# A nanobody against a bacterial rhodanese domain-containing protein

Our target, a bacterial rhodanese domain-containing protein: MATIISKDELKNEILDITLIDVRNSNEYKHSHIQGAENIPMDELQVEAQKRYNPEKKLVIYGEDDKMGQKAANKLEEEGFKHITLYKDGFQDWIDSHYPTKKVDLGNKLRE

Our starting nanobody: QVQLQESGGGLVQAGGSLRLSCAVSGITFSTISMYWYRQAPGKQRELVAIISSRGNTAYADSAKGRFTISRDNTKNTVYLQMDNLKPEDTAVYYCNAFWEGLEYWGQGTQVTVSS

Computed backbone of the complex, before any changes:
């Protein structure tokens, strides 16, 4: 059963946690919570185990509470033991005007 | 009672430097992340830098390479060192924190960069 984190608690820990955005890649690239990595929902079962030990503490969010809870259930079924859910998800974060990041294609061109 | 108080703003020539401070009282400073925001006239408030309780940092693209956030937990103070200042850095700078479910802001300090 996933532990719940509020947006205020998340903001206080934002750079000190492993934060996972389970939305699709285009949504993540356009805007995501500061510090988040992306593992889209349909890739969770393959990519999560490749990237993380099941004992790793992971904080996850989706677009809303339904997507987030579904992702938390999938990760727990895969044996992840320390899943924390930002339940209200990205909708709540942007409605609060909290820090976001985007993937800047211009920077890629400069490399 | 929680208080955040910014200082160190002022008028500076382009290319110059300023160091902002935010003194924090009434909270357990060592356990929270601190944020710097700025707001230029007619614009929305924007993130400048973040420092976590563990000392990890992140910067807005406009600040990278020029600004450095730091903290001193013995003085309950967060700093923003601003180097190579540009006229577009002109804004009121605010520190920000969340503690026990509430958001706190300082009153802000004005930074004005002349060309």
């Amino acid at each position: 059963m996933a532990t719940i984190i509020s947006k205020d608690e998340l903001k206080n820990e934002i750079l000190d946690i492993t934060l996972i955005d389970v939305r699709n890649s285009n949504e993540y690239k356009h805007s995501h919570i500061q510090g988040a990595e992306n593992i889209p929902m349909d890739e969770l079962q393959v990519e999560a185990q490749k990237r993380y030990n099941p004992e790793k503490k992971l904080v996850i969010y989706g677009e809303d509470d339904k997507m987030g809870q579904k992702a938390a259930n999938k990760l727990e079924e895969e044996g992840f033991k320390h899943i924390t859910l930002y339940k209200d998800g990205f909708q709540d974060w942007i409605d609060s005007h909290y820090p976001t990041k985007k993937v800047d294609l211009g920077n890629k061109l400069r490399e | 009672q929680v208080q955040l108080q910014e200082s160190g703003g002022g008028l500076v020539q382009a290319g110059g430097s300023l160091r902002l401070s935010c003194a924090v009282s009434g909270i357990t400073f060592s356990t929270i992340s601190m944020y710097w925001y700025r707001q230029a006239p007619g614009k929305q408030r924007e993130l400048v830098a973040i420092i976590s309780s563990r000392g990890n940092t992140a910067y807005a693209d406009s600040a990278k390479g020029r600004f450095t956030i730091s903290r001193d937990n013995t003085k309950n103070t967060v700093y923003l060192q601003m180097d190579n200042l540009k006229p577009e850095d002109t804004a009121v700078y605010y520190c920000n924190a969340f503690w026990e479910g509430l958001e706190y802001w300082g009153q802000g300090t004005q930074v004005t960069v002349s060309s």

We number each chain sequentially, without an antibody numbering scheme. Every structure and outcome here is a prediction, and nothing rests on measured binding.

The target's site combines helical Asp8, Lys11 and Asn12 with loop residues Ile14, Leu15, Asp16, Gln34, Tyr98, Pro99 and Lys101. The nanobody's CDR1 and CDR3 meet the helix, while CDR2 lies along Leu15 and Asp16. All mutations are in the nanobody, and we compare each mutant with the baseline, the best design so far.

## S33N, Y35F and R54N

Together, S33N, Y35F and R54N are predicted to impair binding severely. In CDR1, Ser33 and Tyr35 hydrogen-bond to the target backbone at Asn12 and Lys11, respectively; in CDR2, Arg54 rests against the target's Asp16. The mutant cannot be placed reliably. Losing the tyrosine hydroxyl may matter, but we cannot separate the mutations.

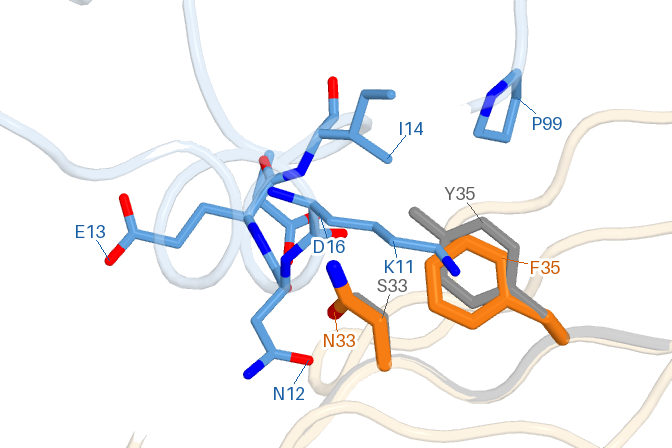
S33N and Y35F are overlaid on the baseline pose near Lys11, Asn12 and Pro99, with old side chains gray, new ones orange and target residues blue. The close-ups each come from a single predicted structure, whose polar contacts are dashed; only those that persist from model to model count as bonds in the text.

## I32F, R54K and E103Y

Combining I32F, R54K and E103Y gives a far poorer predicted binder, with no dependable pose. Phenylalanine enlarges a CDR1 contact with the target's Asn12, while lysine preserves the charge beside Asp16. Tyrosine cannot reproduce the salt bridge from CDR3's Glu103 to the target's Lys11, a plausible cost.

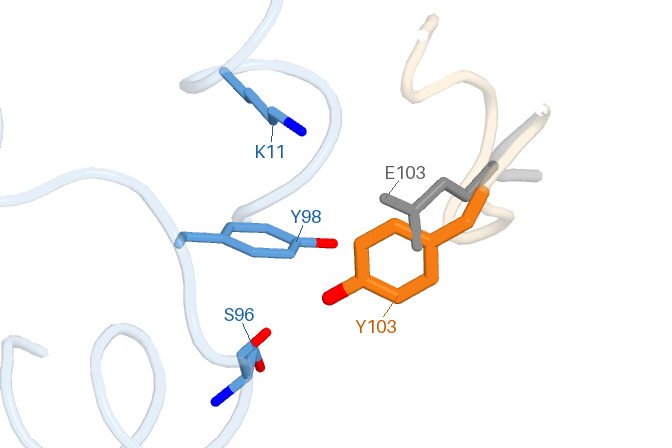
E103Y is overlaid on the baseline pose beside the target's Lys11, Ser96 and Tyr98.

## I32Q, Y35K and F98R

The set I32Q, Y35K and F98R is predicted to be very damaging. The nanobody's Ile32 normally touches the target's Asn12, and its Tyr35 and Phe98 both lie against Lys11. No convincing complex emerges, perhaps because the mutant brings positive charges toward that lysine.

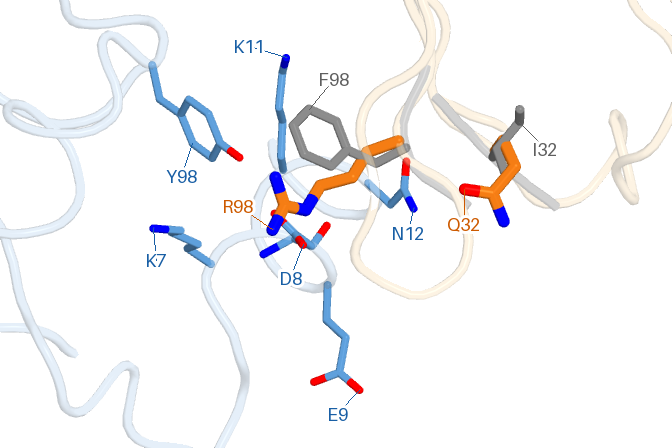
F98R and I32Q are overlaid on the baseline pose near the target's Asp8, Lys11, Asn12 and Tyr98.

## A58Q, F98Y and G101V

With A58Q, F98Y and G101V, we again have a much poorer predicted binder. The nanobody's Ala58 touches the target's Leu15, its Phe98 nestles among Asp8, Lys11 and Tyr98, and its Gly101 grazes Asp8. The mutant's placement is uncertain; valine may restrict a CDR3 turn that glycine allows.

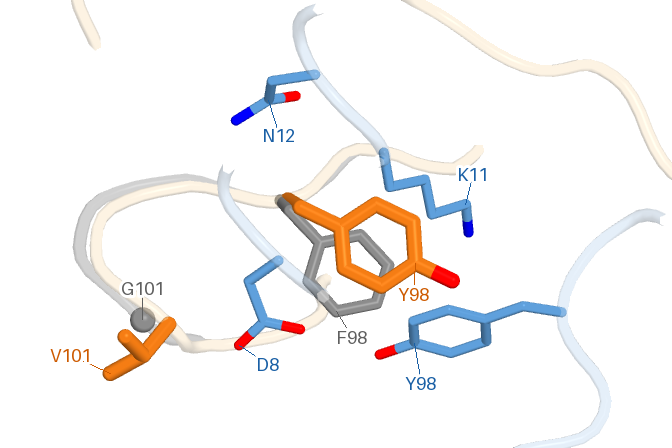
F98Y and G101V are overlaid on the baseline pose near the target's Asp8, Lys11 and Tyr98.

## S33G and F98L

The pair S33G and F98L is predicted to impair binding sharply, leaving no trustworthy pose. Both original residues hydrogen-bond with the target's Asn12. Glycine removes the side chain that touches it and may loosen CDR1, while leucine keeps the CDR3 position hydrophobic.

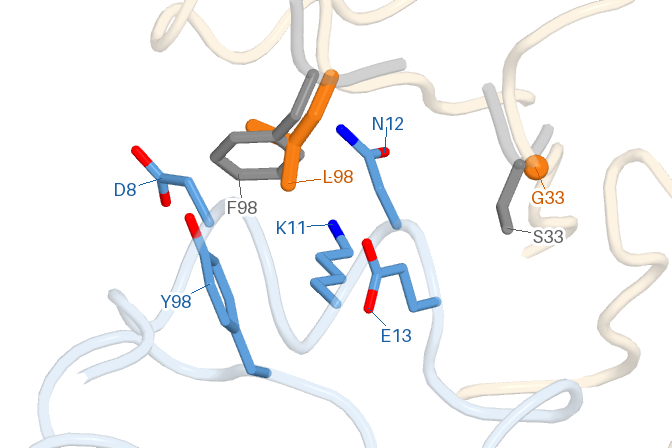
F98L and S33G appear with the target's Asp8, Lys11, Asn12 and Tyr98.

## S33A and R54K

S33A with R54K is predicted to be tolerated, with essentially no change. The nanobody's Ala33 gives up serine's hydrogen bond but still touches the target's Asn12, and its Lys54 rests against Asp16 as arginine does. That hydroxyl seems dispensable. We keep the starting baseline.

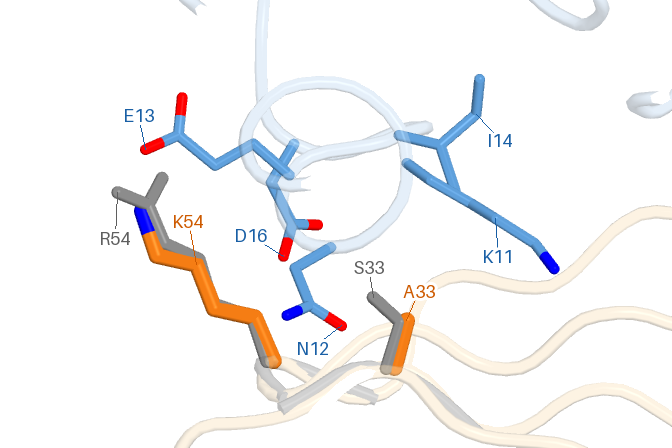
S33A and R54K appear with the target's Asn12 and Asp16.

## Y35D, T57R and F98Y

Y35D, T57R and F98Y are also predicted to be tolerated, finishing about level, although the pose shifts. The nanobody's Asp35 forms a salt bridge with the target's Lys11, replacing tyrosine's hydrogen bond and packing. Its new Tyr98 hydrogen-bonds to the target's His97 backbone, and Arg57 makes only glancing contacts.

Meanwhile, the nanobody's Ser33 switches its hydrogen bonding from Asn12 to Lys11, and its Asp61 loses a salt bridge to the target's Lys101. Gains and losses apparently cancel, so the baseline stays.

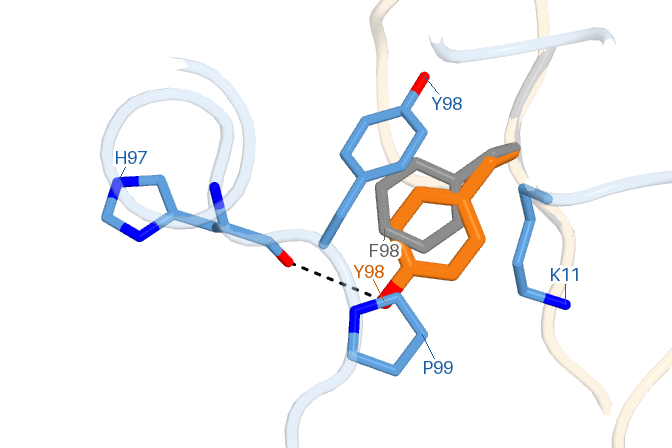
F98Y appears with the target's Lys11, His97, Tyr98 and Pro99, with the old binder overlaid on the new pose.

## I50V, R54D and N56S

In CDR2, I50V, R54D and N56S are predicted to be highly damaging. The nanobody's Ile50 contacts the target's Leu15 and Gln34, and its Asn56 hydrogen-bonds to Asp16 and the Leu15 backbone. We get no reliable complex. Shorter side chains may fall short, and the new aspartate may repel Asp16.

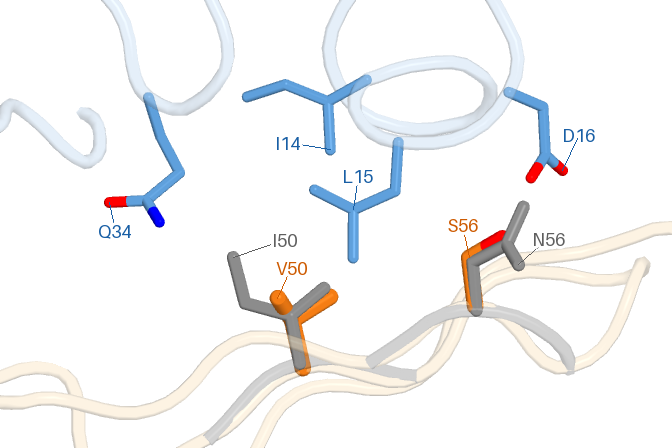
I50V and N56S are overlaid on the baseline pose near the target's Leu15, Asp16 and Gln34.

## A58H, F98E and W99Q

A58H, F98E and W99Q make a far poorer predicted binder, whose position is unresolved. Histidine adds bulk beside the target's Leu15, and glutamine replaces a tryptophan that only brushes Asn12. Glutamate might suit the target's Lys11 but could repel Asp8; the cause remains open.

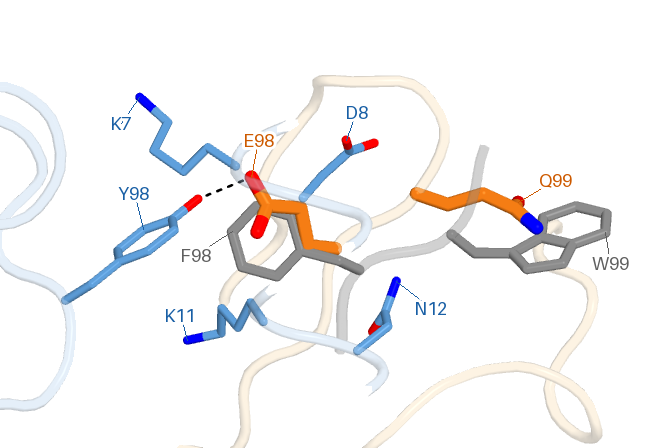
F98E and W99Q appear with the target's Asp8, Lys11, Asn12 and Tyr98.

## Y35L and T57D

Y35L with T57D is predicted to impair binding greatly, and no credible pose results. The nanobody's Thr57 scarcely reaches the target's Leu15, so we suspect position 35. Leucine offers the target's Lys11 neither tyrosine's hydrogen bond nor aspartate's charge.

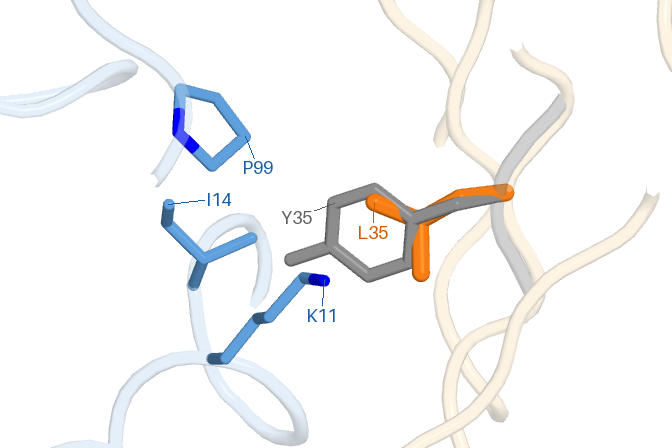
Y35L is overlaid on the baseline pose beside the target's Lys11, Ile14 and Pro99.

## S33N and L102S

The combination of S33N and L102S is predicted to be severely damaging, again without a settled placement. CDR3's Leu102 only skims the target's Asp8, whereas Ser33 sits against Asn12. Both mutants carrying Asn33 fare badly, hinting at limited room there, though neither isolates it.

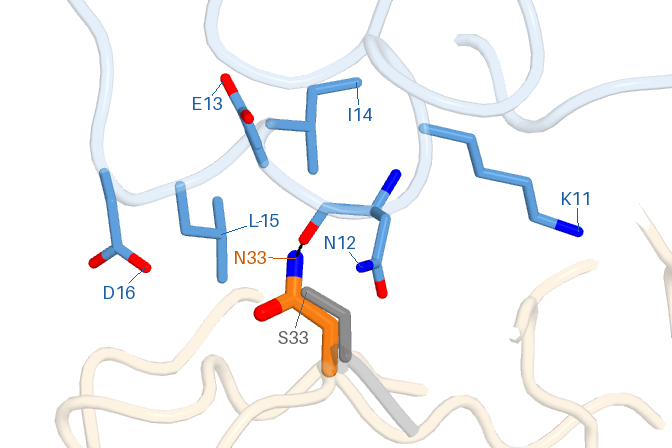
S33N appears with the target's Lys11, Asn12 and neighboring residues.

## S33A, R54K and F98L

S33A, R54K and F98L together are predicted to improve binding. The nanobody's Ala33 touches the target's Asn12 and hydrogen-bonds to it through the backbone, while Lys54 stays against Asp16. Its Leu98 retains phenylalanine's contacts with the target's Asp8, Lys11, Asn12 and Tyr98.

Since S33A with R54K is neutral, F98L makes the difference in this background, although the contacts hardly explain why. This also casts suspicion on glycine in the earlier S33G and F98L pair. All three mutations enter the baseline.

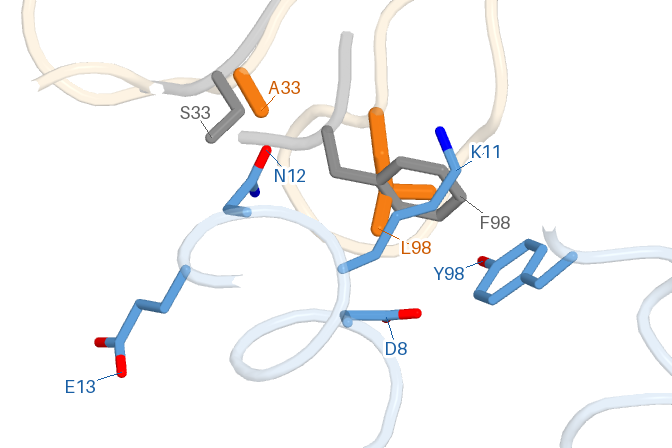
F98L and S33A appear with the target's Asp8, Lys11, Asn12 and Tyr98.

## S53A, A58D and L98S

Adding S53A, A58D and L98S gives a better predicted binder. The nanobody's Ala53, like serine, just grazes the target's Asp16. Its Asp58 keeps the Leu15 contact, hydrogen-bonds to Gln34 and forms a salt bridge with the target's Lys101, which Asp61 relinquishes.

In CDR3, Ser98 trades leucine's packing for a hydrogen bond to the target's Lys11, keeping the backbone bond to Asn12, and Glu103 gains a hydrogen bond to the target's Tyr98. Better polar pairing plausibly explains the gain. We carry all three forward.

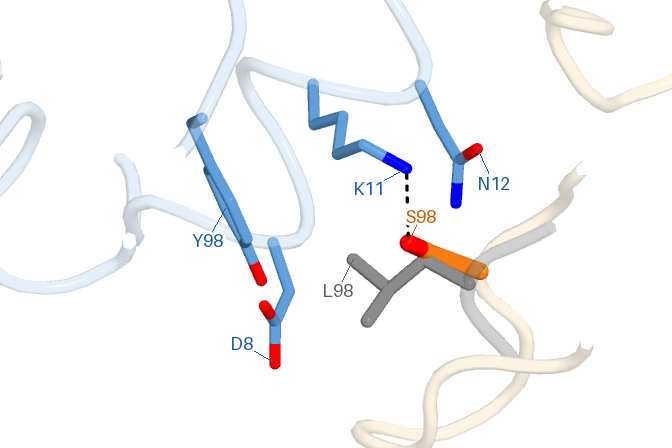
L98S appears with the target's Asp8, Lys11, Asn12 and Tyr98.

## I32P and S52D

On this baseline, I32P and S52D are predicted to impair binding drastically. The nanobody's Ile32 touches the target's Asn12, and its Ser52 hydrogen-bonds to Asp16. The mutant has no dependable pose: proline may distort CDR1, and aspartate would confront another negative charge.

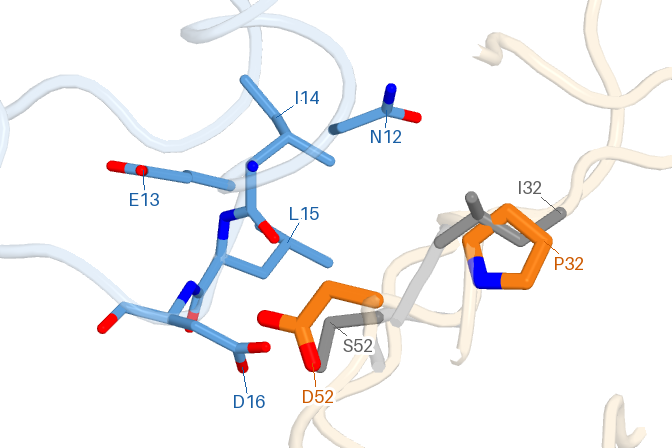
S52D and I32P are overlaid on the baseline pose near the target's Asn12 and Asp16.

## S52F, A53T and E103T

S52F, A53T and E103T yield a much poorer predicted binder that cannot be positioned with confidence. Beside the target's Asp16, phenylalanine removes a hydrogen-bonding hydroxyl and threonine adds bulk. In CDR3, threonine lacks Glu103's charge and reach toward the target's Lys11 and Tyr98. Either region could be responsible.

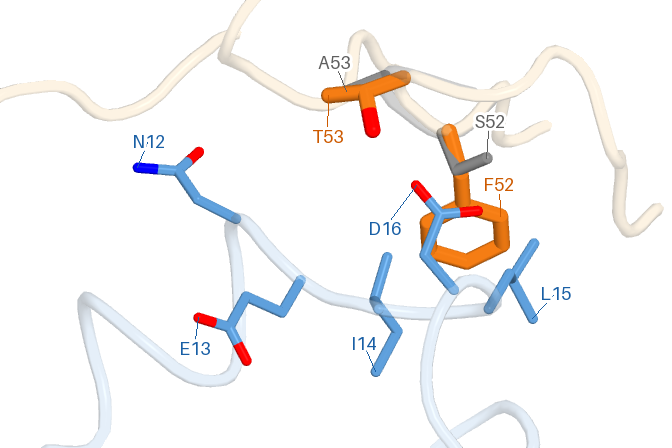
S52F and A53T are overlaid on the baseline pose near the target's Leu15 and Asp16.

## I50L, S52P and D58I

The trio I50L, S52P and D58I is predicted to be very damaging, with no convincing complex. Leucine preserves a hydrophobic side chain beside the target's Leu15. The likelier costs are proline removing the hydroxyl that meets Asp16, and isoleucine removing the charge that meets the target's Lys101.

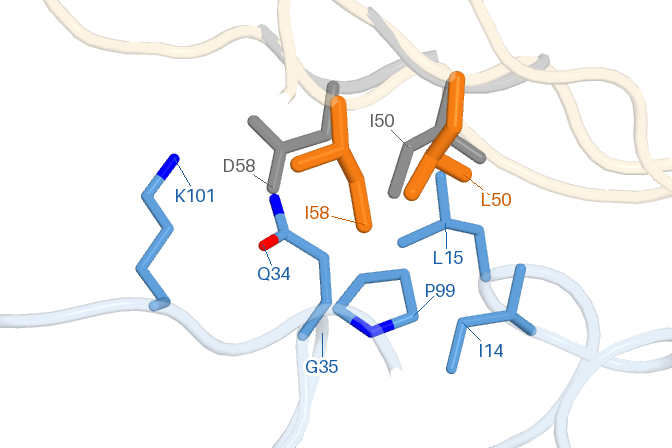
D58I and I50L are overlaid on the baseline pose near the target's Leu15, Gln34 and Lys101.

## I50L and N56R

I50L with N56R is predicted to improve binding greatly. The nanobody's Leu50 keeps isoleucine's contacts with the target's Leu15 and Gln34. Its Arg56 replaces asparagine's hydrogen bonds with a salt bridge to Asp16 and packing against Leu15, while Asp58 lets go of Leu15 and Gln34.

Arginine's long chain and charged tip suit a hydrophobic residue next to an acidic one. That probably drives the gain, though neither mutation is tested alone. Both join the baseline.

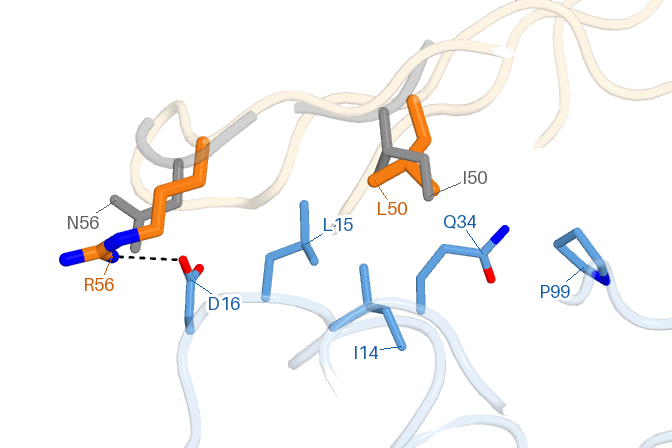
I50L and N56R appear with the target's Leu15, Asp16 and Gln34.

## L50H, S52K and G101A

L50H, S52K and G101A are predicted to impair binding heavily, leaving the pose uncertain. Histidine brings polarity against the target's Leu15, and lysine may be too long to replace Ser52 beside Asp16, despite its complementary charge. Alanine could disturb the backbone hydrogen bond that the nanobody's Gly101 now makes to Asp8. The baseline stands.

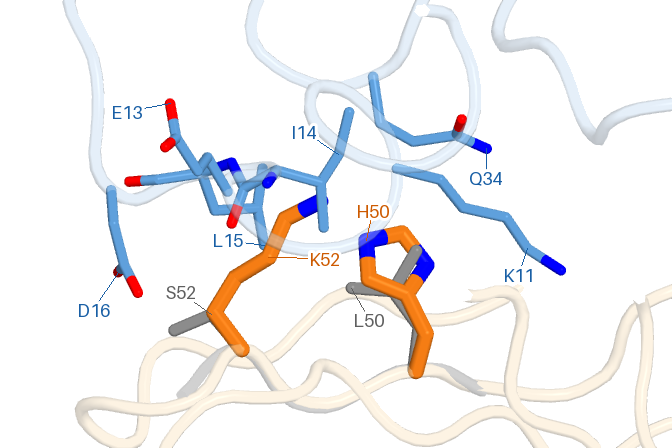
L50H and S52K are overlaid on the baseline pose near the target's Leu15, Asp16 and Gln34.

## The final design and what this target wants

Our best design overall is this sequence: QVQLQESGGGLVQAGGSLRLSCAVSGITFSTIAMYWYRQAPGKQRELVALISAKGRTDYADSAKGRFTISRDNTKNTVYLQMDNLKPEDTAVYYCNASWEGLEYWGQGTQVTVSS

It carries S33A, I50L, S53A, R54K, N56R, A58D and F98S. It is a far better predicted binder than the start, with a confidently modelled interface.

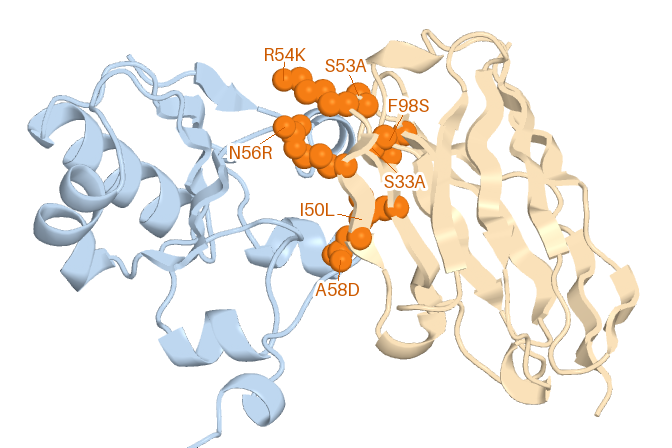
The final complex shows the target in pale blue, the nanobody in pale orange and the side chains that differ from the start as orange spheres.

The predictions favor surrounding the target's Lys11 with polar and acidic partners: the nanobody's Tyr35, Asn96, Ser98 and Glu103. Beside the target's Asn12, they favor Ile32 and a small residue, alanine or serine, at 33. The nanobody's Gly101 supplies a backbone bond to Asp8.

In CDR2, they favor an aliphatic side chain at 50 against the target's Leu15, and Ser52, a basic residue at 54 and Arg56 around Asp16. The nanobody's Asp58 complements the target's Lys101.

They argue against positive charge facing Lys11, negative charge facing Asp16, glycine or asparagine at nanobody position 33, and replacing Ser52, Gly101 or Glu103. These warnings come from combined mutations, so each remains an inference.